# Substitutions in an antibody Fv modelled against Pra

The target is the replication activator protein Pra.

Target sequence: MAMTRIPVRILDTTIGIVGTLPEQRYVDMEKTQESKDRDTGERLFHVTVMLMEDGRAEMMRITVPESGLPNGLQIGSVVRPVDLFATPWARINNGNLSDGVAYRAKSLDLATPPAPAAQPAASTESKKAA

Starting Fv, with heavy and light chains each numbered sequentially: VH: EVQLVQSGAEVKKPGESLKISCKGSGYSSTNLIIGWVRQMPGKGLEWMGIIKVDYSWSRYSPSFQGQVTISADKSITTAYLQWSSLKASDTAMYYCARYFFFEGFQYWGQGTLVTVSS VL: DIVMTQTPLSSPVTLGQPASISCRSSQSLPQDGGKVPLSWLQQRPGQPPRLLIYDASNRFSGVPDRFSGSGAGTDFTLKISRVEAEDVGVYYCMQLQAMPMTFGGGTKVEIK

Predicted structure:
């Protein structure tokens, strides 16, 4: 399998909201062999985020080495992936196609989200007369 | 221990404005993501939108974009749902619920019944 | 939008007998490490909804073990092994993969 990685540009307005605490990545389902960075030997972790760009949001599972995990990461933390790469994959099992994208970042940096963009008003009168 | 408490039932006429509230008791504003759900009489559940209370960051279902305003006041851990001009078709039960990733809506408010009639 | 389709619309059951509710998504929901963004909710008459099952198969805190969830991809099932009087209500599946988040149309469980 070719290990082609596609660099992903993250816009200044893109944010990720953390949905899971870091979960250690293993090579096998029985969790007997740790998945490690080939170059550094660091343990690898999964973090799932709701990645938001423009008016669209989707859950994305990102692999991050141990050194790329910030202190104090919590569910609900706002992060930006640093050096994000995408590796598309596909396989056929018994005539059934499975495909997806594996995402890997050097780190997830804690961030302050950008100021809320102006959104279309429902009307010019948004206030209840009390 | 941990609750979502909604404002009381409302009876309104078409064209009137309305703002209903959902207060999180026992939550820090930094960990509160609130979804709003409509249930029309005798019908199912409809996701209206969601707000991260501490940032006032929100997203709407396309069906409700431009129809309502979702807002928050983090100092009192409260989310709001607001109409500028109610229609009779807005008659429904409105729930708030705490969103938690993968689990979805763990805890629900008691609901706010909104009745819009002449 | 991901459309969630539930069947049946109504499930009258004899007390103590099983019930089975199906939910199908218009798109495959990702499954990685057992995490599937699919939840089941119960709404008893006159009450707000409550969470029953998350990650397609995990019971939420306080949910009796007669409730079980299963499924992957586009097809999901909620089972009640022995229906009790307190299980009367409407059951909804919900996808949490993408916004807008969407519910199934609901399945009414009632005692016949």
């Amino acid at each position: 399998m070719a290990m082609t990685r596609i660099p992903v540009r993250i816009l200044d307005t893109t944010i990720g909201i953390v949905g899971t605490l870091p979960e250690q990545r293993y090579v096998d389902m029985e969790k007997t062999q740790e998945s490690k960075d080939r170059d550094t030997g660091e343990r690898l972790f999964h973090v799932t985020v709701m990645l938001m760009e423009d008016g669209r949001a989707e859950m994305m599972r990102i692999t991050v080495p141990e050194s790329g995990l910030p202190n104090g990461l919590q569910i609900g933390s706002v992060v930006r992936p640093v050096d994000l790469f995408a590796t598309p994959w596909a396989r056929i099992n018994n005539g059934n196609l499975s495909d997806g994208v594996a995402y890997r970042a050097k780190s997830l940096d804690l961030a302050t989200p950008p100021a809320p963009a102006a959104q279309p008003a429902a009307s010019t009168e948004s206030k209840k007369a009390a | 221990e941990v609750q979502l408490v909604q404002s009381g039932a409302e009876v309104k006429k078409p064209g009137e404005s309305l703002k209903i509230s959902c207060k999180g008791s026992g939550y820090s504003s930094t960990n509160l993501i609130i979804g709003w759900v409509r249930q029309m009489p005798g019908k199912g559940l409809e996701w209206m939108g969601i707000i991260k209370v501490d940032y006032s960051w929100s997203r709407y279902s396309p069906s409700f974009q431009g129809q309502v305003t979702i807002s928050a006041d983090k100092s009192i851990t409260t989310a709001y749902l607001q109409w500028s001009s109610l229609k009779a078709s807005d008659t429904a039960m409105y729930y708030c619920a705490r969103y938690f990733f993968f689990e979805g809506f763990q805890y629900w408010g008691q609901g706010t019944l909104v009745t819009v009639s002449s | 939008d991901i459309v969630m389709t539930q069947t049946p619309l109504s499930s009258p059951v004899t007390l103590g007998q099983p019930a089975s509710i199906s939910c199908r998504s218009s798109q495959s929901l990702p499954q990685d490490g057992g995490k599937v963004p699919l939840s089941w909710l119960q709404q008893r008459p006159g009450q707000p909804p409550r969470l029953l099952i998350y990650d397609a198969s995990n019971r939420f805190s306080g949910v009796p073990d007669r409730f079980s969830g299963s499924g992957a991809g586009t097809d999901f099932t909620l089972k009640i092994s022995r229906v009790e009087a307190e299980d009367v209500g409407v059951y909804y599946c919900m996808q949490l993969q993408a916004m807008p988040m969407t519910f199934g149309g609901g399945t009414k469980v009632e005692i016949k």

All structures and binding outcomes described here are computed predictions, and none has been measured.

## Light P37M

The first mutant puts methionine in place of light P37, a CDR-L1 proline that only grazes target M59. The calculation disfavors it relative to the starting design, which is retained. The mutant cannot be placed on the target with confidence, so no contacts are available to explain the result.

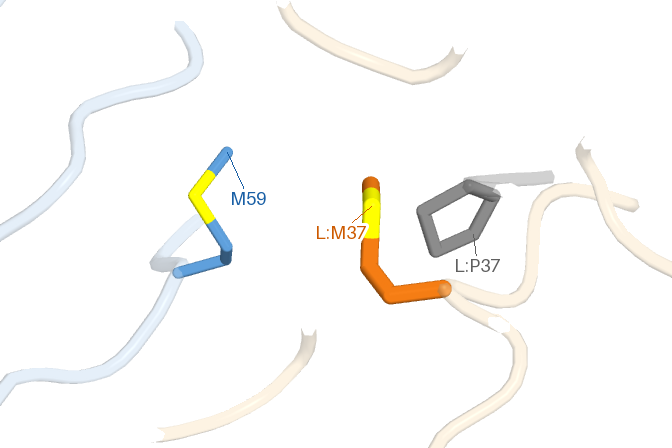
Light P37M beside target M59, with the old side chain in gray, the new one in orange and target residues in blue. Dashes in these pictures mark polar contacts in a single prediction; the discussion ignores those that don't recur across predictions.

## Light P37T

The same proline, at the edge of target M59, becomes threonine. This mutant is also disfavored, and the starting design stands. Its pose is again uncertain. Since both a flexible nonpolar residue and a small polar one fall short, proline may matter for the way it restrains the loop backbone.

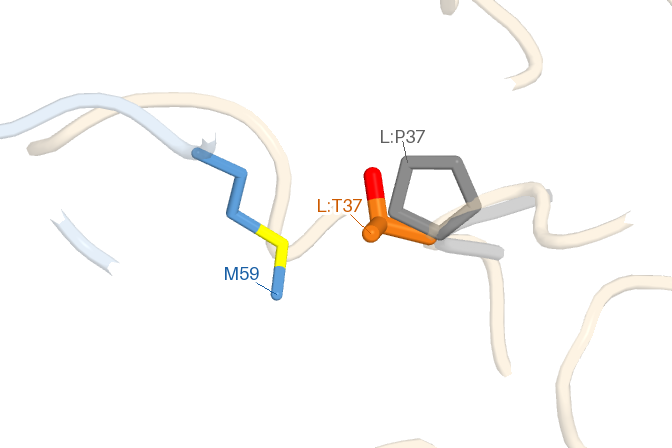
Light P37T, overlaid on the earlier design's pose, near target M59.

## Heavy K52F

Heavy K52 in CDR-H2, which donates a hydrogen bond to the backbone of target G76, is replaced by phenylalanine. The calculation strongly favors this mutant, and it becomes the best design so far.

The ring lies against target I17 and M52, nonpolar strand residues that probably suit it better than a charged amine. The pose also shifts: heavy N31 and Y55 form hydrogen bonds to the backbone of target I75 and G76, respectively, and light M99 meets target M50. Some of the benefit may come from this reseating.

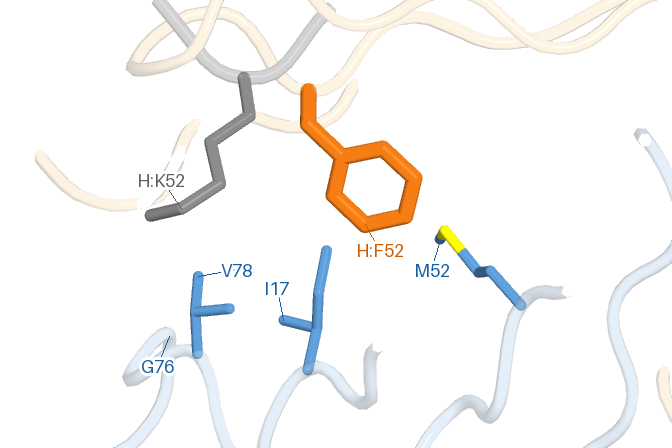
Heavy K52F with target I17, M52, G76 and V78.

## Light Q31T

Threonine replaces light Q31, a CDR-L1 residue without a consistent target contact. The calculation is essentially indifferent, and glutamine stays. Although the pose shifts, threonine finds no lasting partner either, which suggests that neither side chain contributes much.

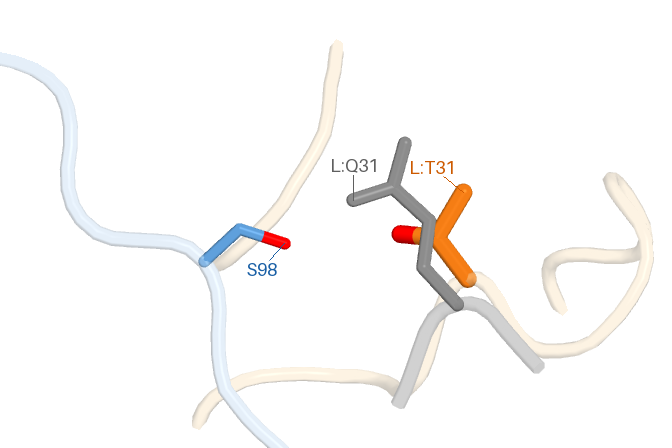
Light Q31T with target S98.

## Heavy W57L

Heavy W57 in CDR-H2 spreads across target I15, I17, V78, P113 and P114, and this mutant reduces it to leucine. The substitution is favored and is carried forward with heavy K52F.

Leucine rests against target M52 and P114, while heavy Y55 gains contact with target I17. A smaller nonpolar side chain may fit more easily beside heavy F52, even though it covers less of the target.

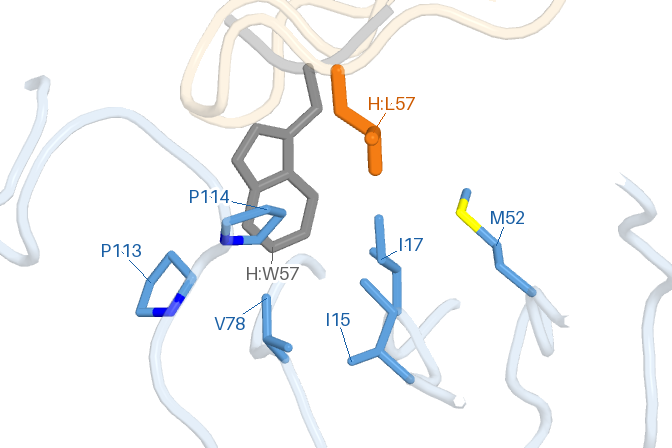
Heavy W57L among target I15, I17, M52, V78, P113 and P114.

## Light M101F

Light M101 in CDR-L3, in marginal contact with target M50, becomes phenylalanine. The mutant is neither favored nor disfavored and is not retained. The ring makes fuller contact with target M50, but this brings no evident gain in predicted binding.

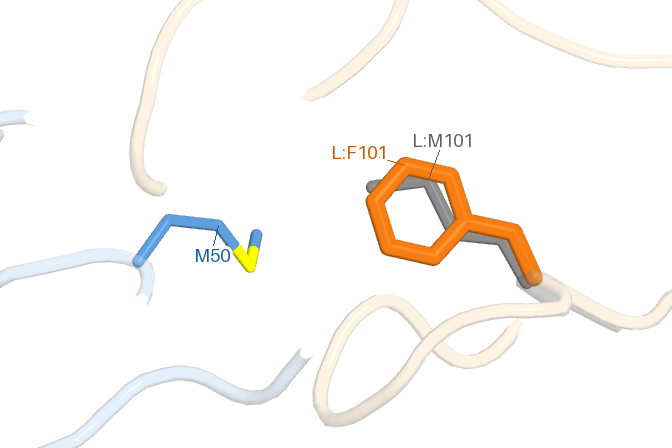
Light M101F beside target M50.

## Heavy D54W + heavy Y99F

Two substitutions are combined. Heavy D54 in CDR-H2 has no regular partner on the target, and heavy Y99 in CDR-H3 brushes target M50 and M59. The calculation disfavors the pair, so both are dropped.

Neither new side chain holds a target contact. An exposed tryptophan, the lost charge or the missing tyrosine hydroxyl could each carry a cost, and this mutant does not separate them.

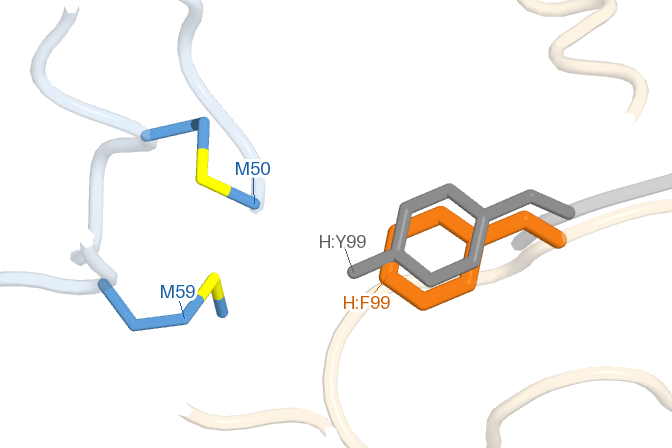
Heavy Y99F with target M50 and M59.

## Heavy N31L + light D32L

Leucine enters both CDR-H1 and CDR-L1. It replaces heavy N31, which lies against target I75 and hydrogen-bonds to its backbone, and light D32, which contacts target R61. Together the substitutions are favored, and both join the best design so far.

In a shifted pose, light L32 leans on target M59, heavy L31 just reaches target G76, and heavy F100 and F101 both come against target I75. The added nonpolar contact plausibly outweighs the lost polar interactions, although neither substitution can be credited alone.

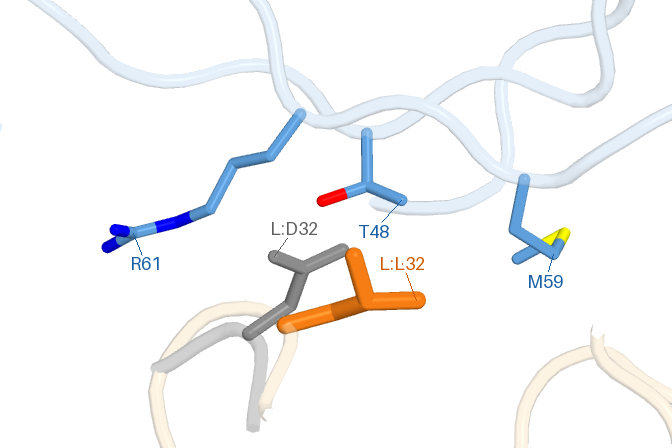
Light D32L with target T48, M59 and R61.

## Light M99L

Light M99 in CDR-L3 contacts target M50 and A57 and shares a backbone hydrogen bond with the latter. Changing it to leucine leaves the outcome about level, so methionine remains.

Leucine preserves all of these interactions, as might be expected from its similar size and character. Elsewhere, heavy F101 gains target M50 while heavy F100 loses target I75, changes that may offset each other.

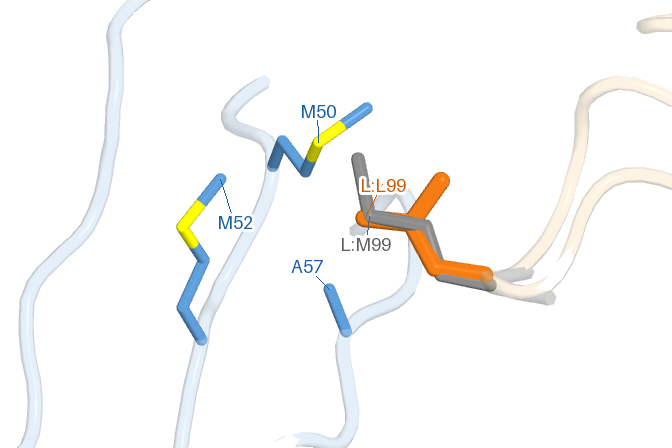
Light M99L with target M50, M52 and A57.

## Heavy Y55E

Glutamate replaces heavy Y55, a CDR-H2 tyrosine that sits against target V78 and P113 and hydrogen-bonds to the backbone of target G76. The mutant is disfavored by the calculation and set aside.

Glutamate still reaches target V78 and P113, and heavy L57 now touches that proline too, but the hydrogen bond is gone. Its loss, together with a charge next to nonpolar side chains, is the likely cost.

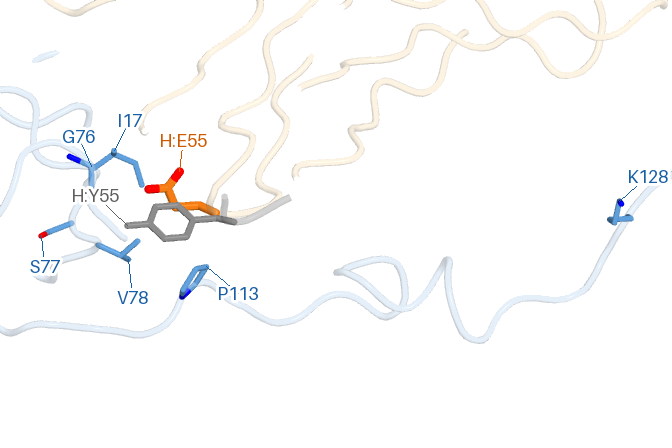
Heavy Y55E with target I17, G76, S77, V78, P113 and K128.

## Heavy F101N

Heavy F101 in CDR-H3 nestles among target I17, V18, G19, M59 and I75, and here it becomes asparagine. The calculation strongly disfavors the substitution, and phenylalanine is kept. No reliable pose emerges. A small polar amide is presumably a poor replacement for a ring covering this largely nonpolar surface.

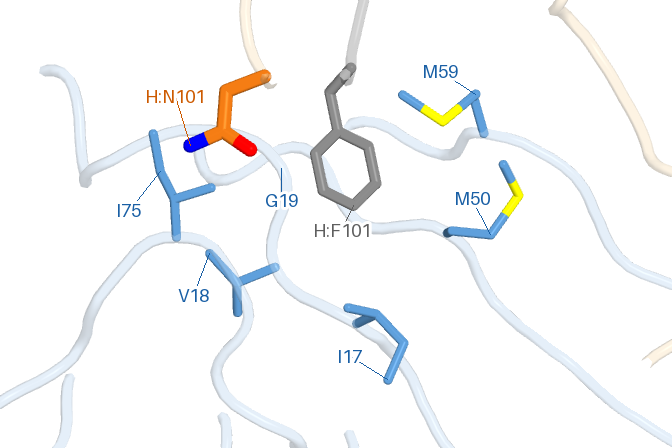
Heavy F101N, overlaid on the earlier design's pose, with target I17, V18, G19, M50, M59 and I75.

## Light M99W

This mutant puts tryptophan at light M99, whose side chain meets target M50 and A57 and whose backbone bonds to that alanine. It is disfavored by a wide margin, leaving the best design so far unchanged.

The hydrogen bond and contact with target A57 survive, but the pose shifts and contact with target M50 is lost. Because leucine is tolerated here, the bulk of the indole ring is the probable problem.

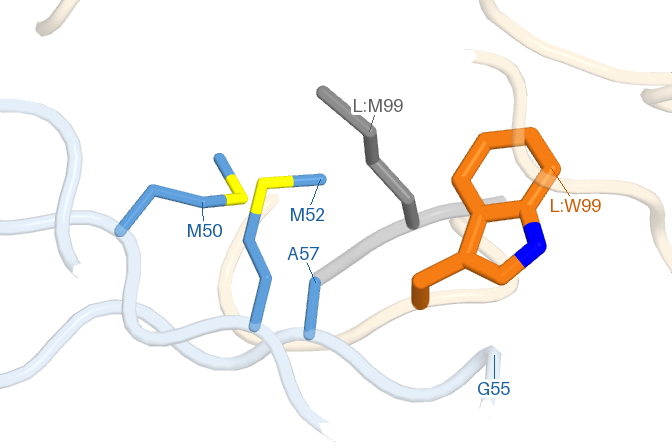
Light M99W with target M50, M52, G55 and A57.

## Heavy F101L

Leucine takes the place of heavy F101, the ring in contact with target I17, V18, G19, M59 and I75. This mutant is heavily disfavored and is discarded. As with asparagine, its position on the target is uncertain. Nonpolar character alone thus seems insufficient, and the site probably needs the size and flat face of phenylalanine.

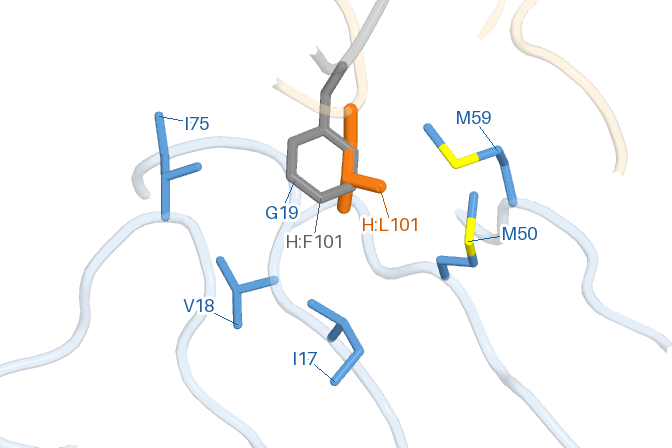
Heavy F101L with target I17, V18, G19, M50, M59 and I75.

## Heavy F52S

Heavy F52, which covers target I17 and M52, is shortened to serine. The calculation disfavors this sharply, so the ring stays.

Serine makes no persistent target contact, and a new contact between heavy L31 and target I75 does not make up the difference. With lysine also faring far worse than phenylalanine, this position appears to need a large nonpolar side chain.

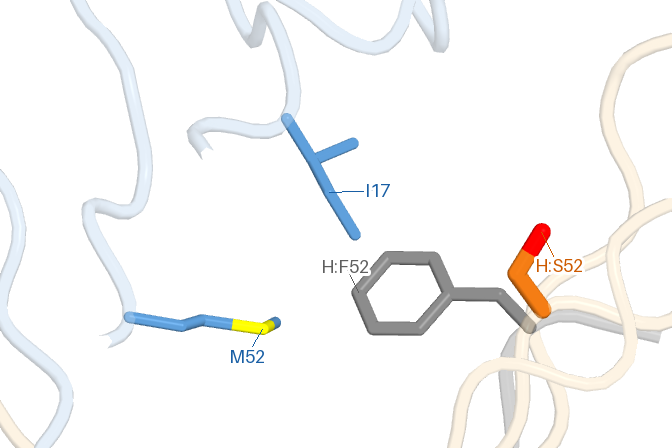
Heavy F52S with target I17 and M52.

## Heavy S56V

Valine replaces heavy S56, a CDR-H2 residue that skims target P116. The calculation shows no clear preference, and serine is retained. Valine sits more fully against the proline, but this part of the target's tail may be too peripheral or mobile for the contact to matter.

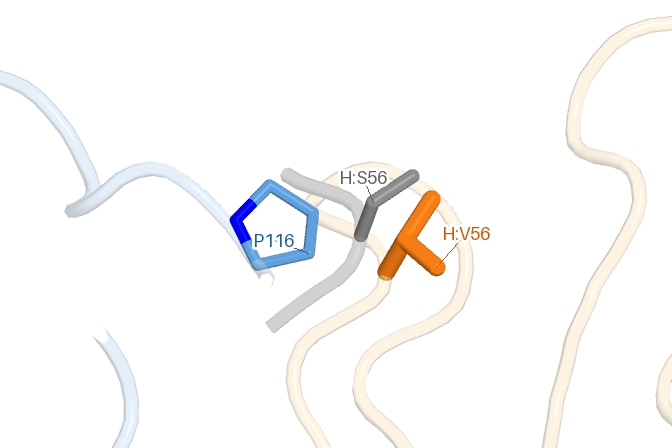
Heavy S56V beside target P116.

## Heavy F100I + heavy F101Y

Adjacent CDR-H3 rings change together: heavy F100, which contacts target I75, and heavy F101, which contacts target I17, V18, G19, M59 and I75. The double mutant is strongly disfavored and is not adopted.

The Fv takes a different pose. Heavy I100 has no stable contact, while heavy Y101 lies against target G76 and S77 and hydrogen-bonds to the glycine backbone. The added hydroxyl may be unwelcome in the original nonpolar site, but its effect cannot be separated from that of heavy F100I.

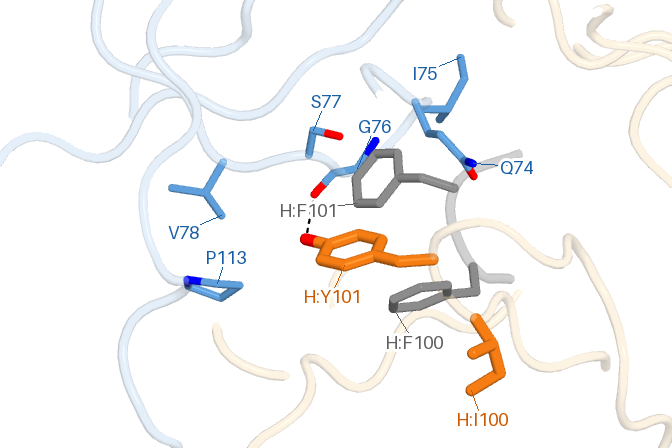
Heavy F100I + heavy F101Y, with the old binder overlaid on the new pose, near target Q74, I75, G76, S77, V78 and P113.

## The design with heavy N31L + K52F + W57L and light D32L

The best design overall carries these four substitutions. The calculation strongly favors it over the starting design, and its interface is predicted with confidence.

Final sequence: VH: EVQLVQSGAEVKKPGESLKISCKGSGYSSTLLIIGWVRQMPGKGLEWMGIIFVDYSLSRYSPSFQGQVTISADKSITTAYLQWSSLKASDTAMYYCARYFFFEGFQYWGQGTLVTVSS VL: DIVMTQTPLSSPVTLGQPASISCRSSQSLPQLGGKVPLSWLQQRPGQPPRLLIYDASNRFSGVPDRFSGSGAGTDFTLKISRVEAEDVGVYYCMQLQAMPMTFGGGTKVEIK

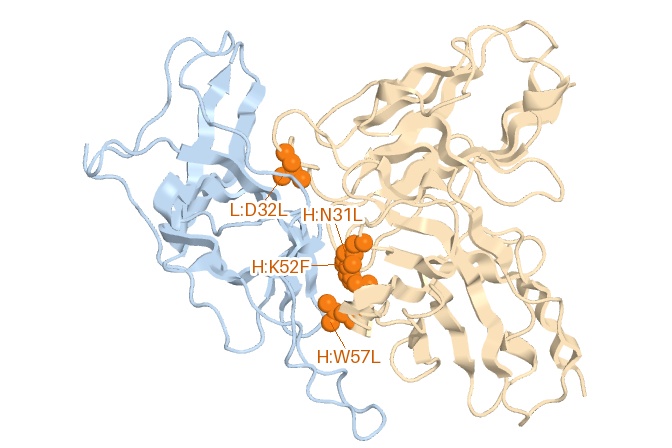
The whole final complex, with the target in pale blue, the binder in pale orange and side chains that differ from the start as orange spheres.

The predictions favor a binder that covers the nonpolar strand surface of Pra, around target I17, M50, M52 and M59, with well-fitted hydrophobic side chains. The clearest preferences are for phenylalanine at heavy 52 and heavy 101. Leucine is preferred to tryptophan at heavy 57, and light 99 accepts a medium-sized methionine or leucine. Leucines at heavy 31 and light 32 are favored as a pair. Heavy F100 on target I75 and heavy F102 on target T20, T48 and M59 extend the modelled interface, though neither is tested alone.

The main hydrogen bonds go to the target's backbone. Heavy 55 favors tyrosine, which bonds to target G76 while covering target V78 and P113, and light Q97 and M99 pair with the backbone of target M59 and A57, respectively.

The predictions argue against lysine or serine at heavy 52, smaller side chains at heavy 101, glutamate at heavy 55, tryptophan at light 99, and methionine or threonine in place of light P37. Extra nonpolar contact at heavy 56 or light 101 makes little difference, so a close match of shape at the central positions appears to count for more than added hydrophobic surface.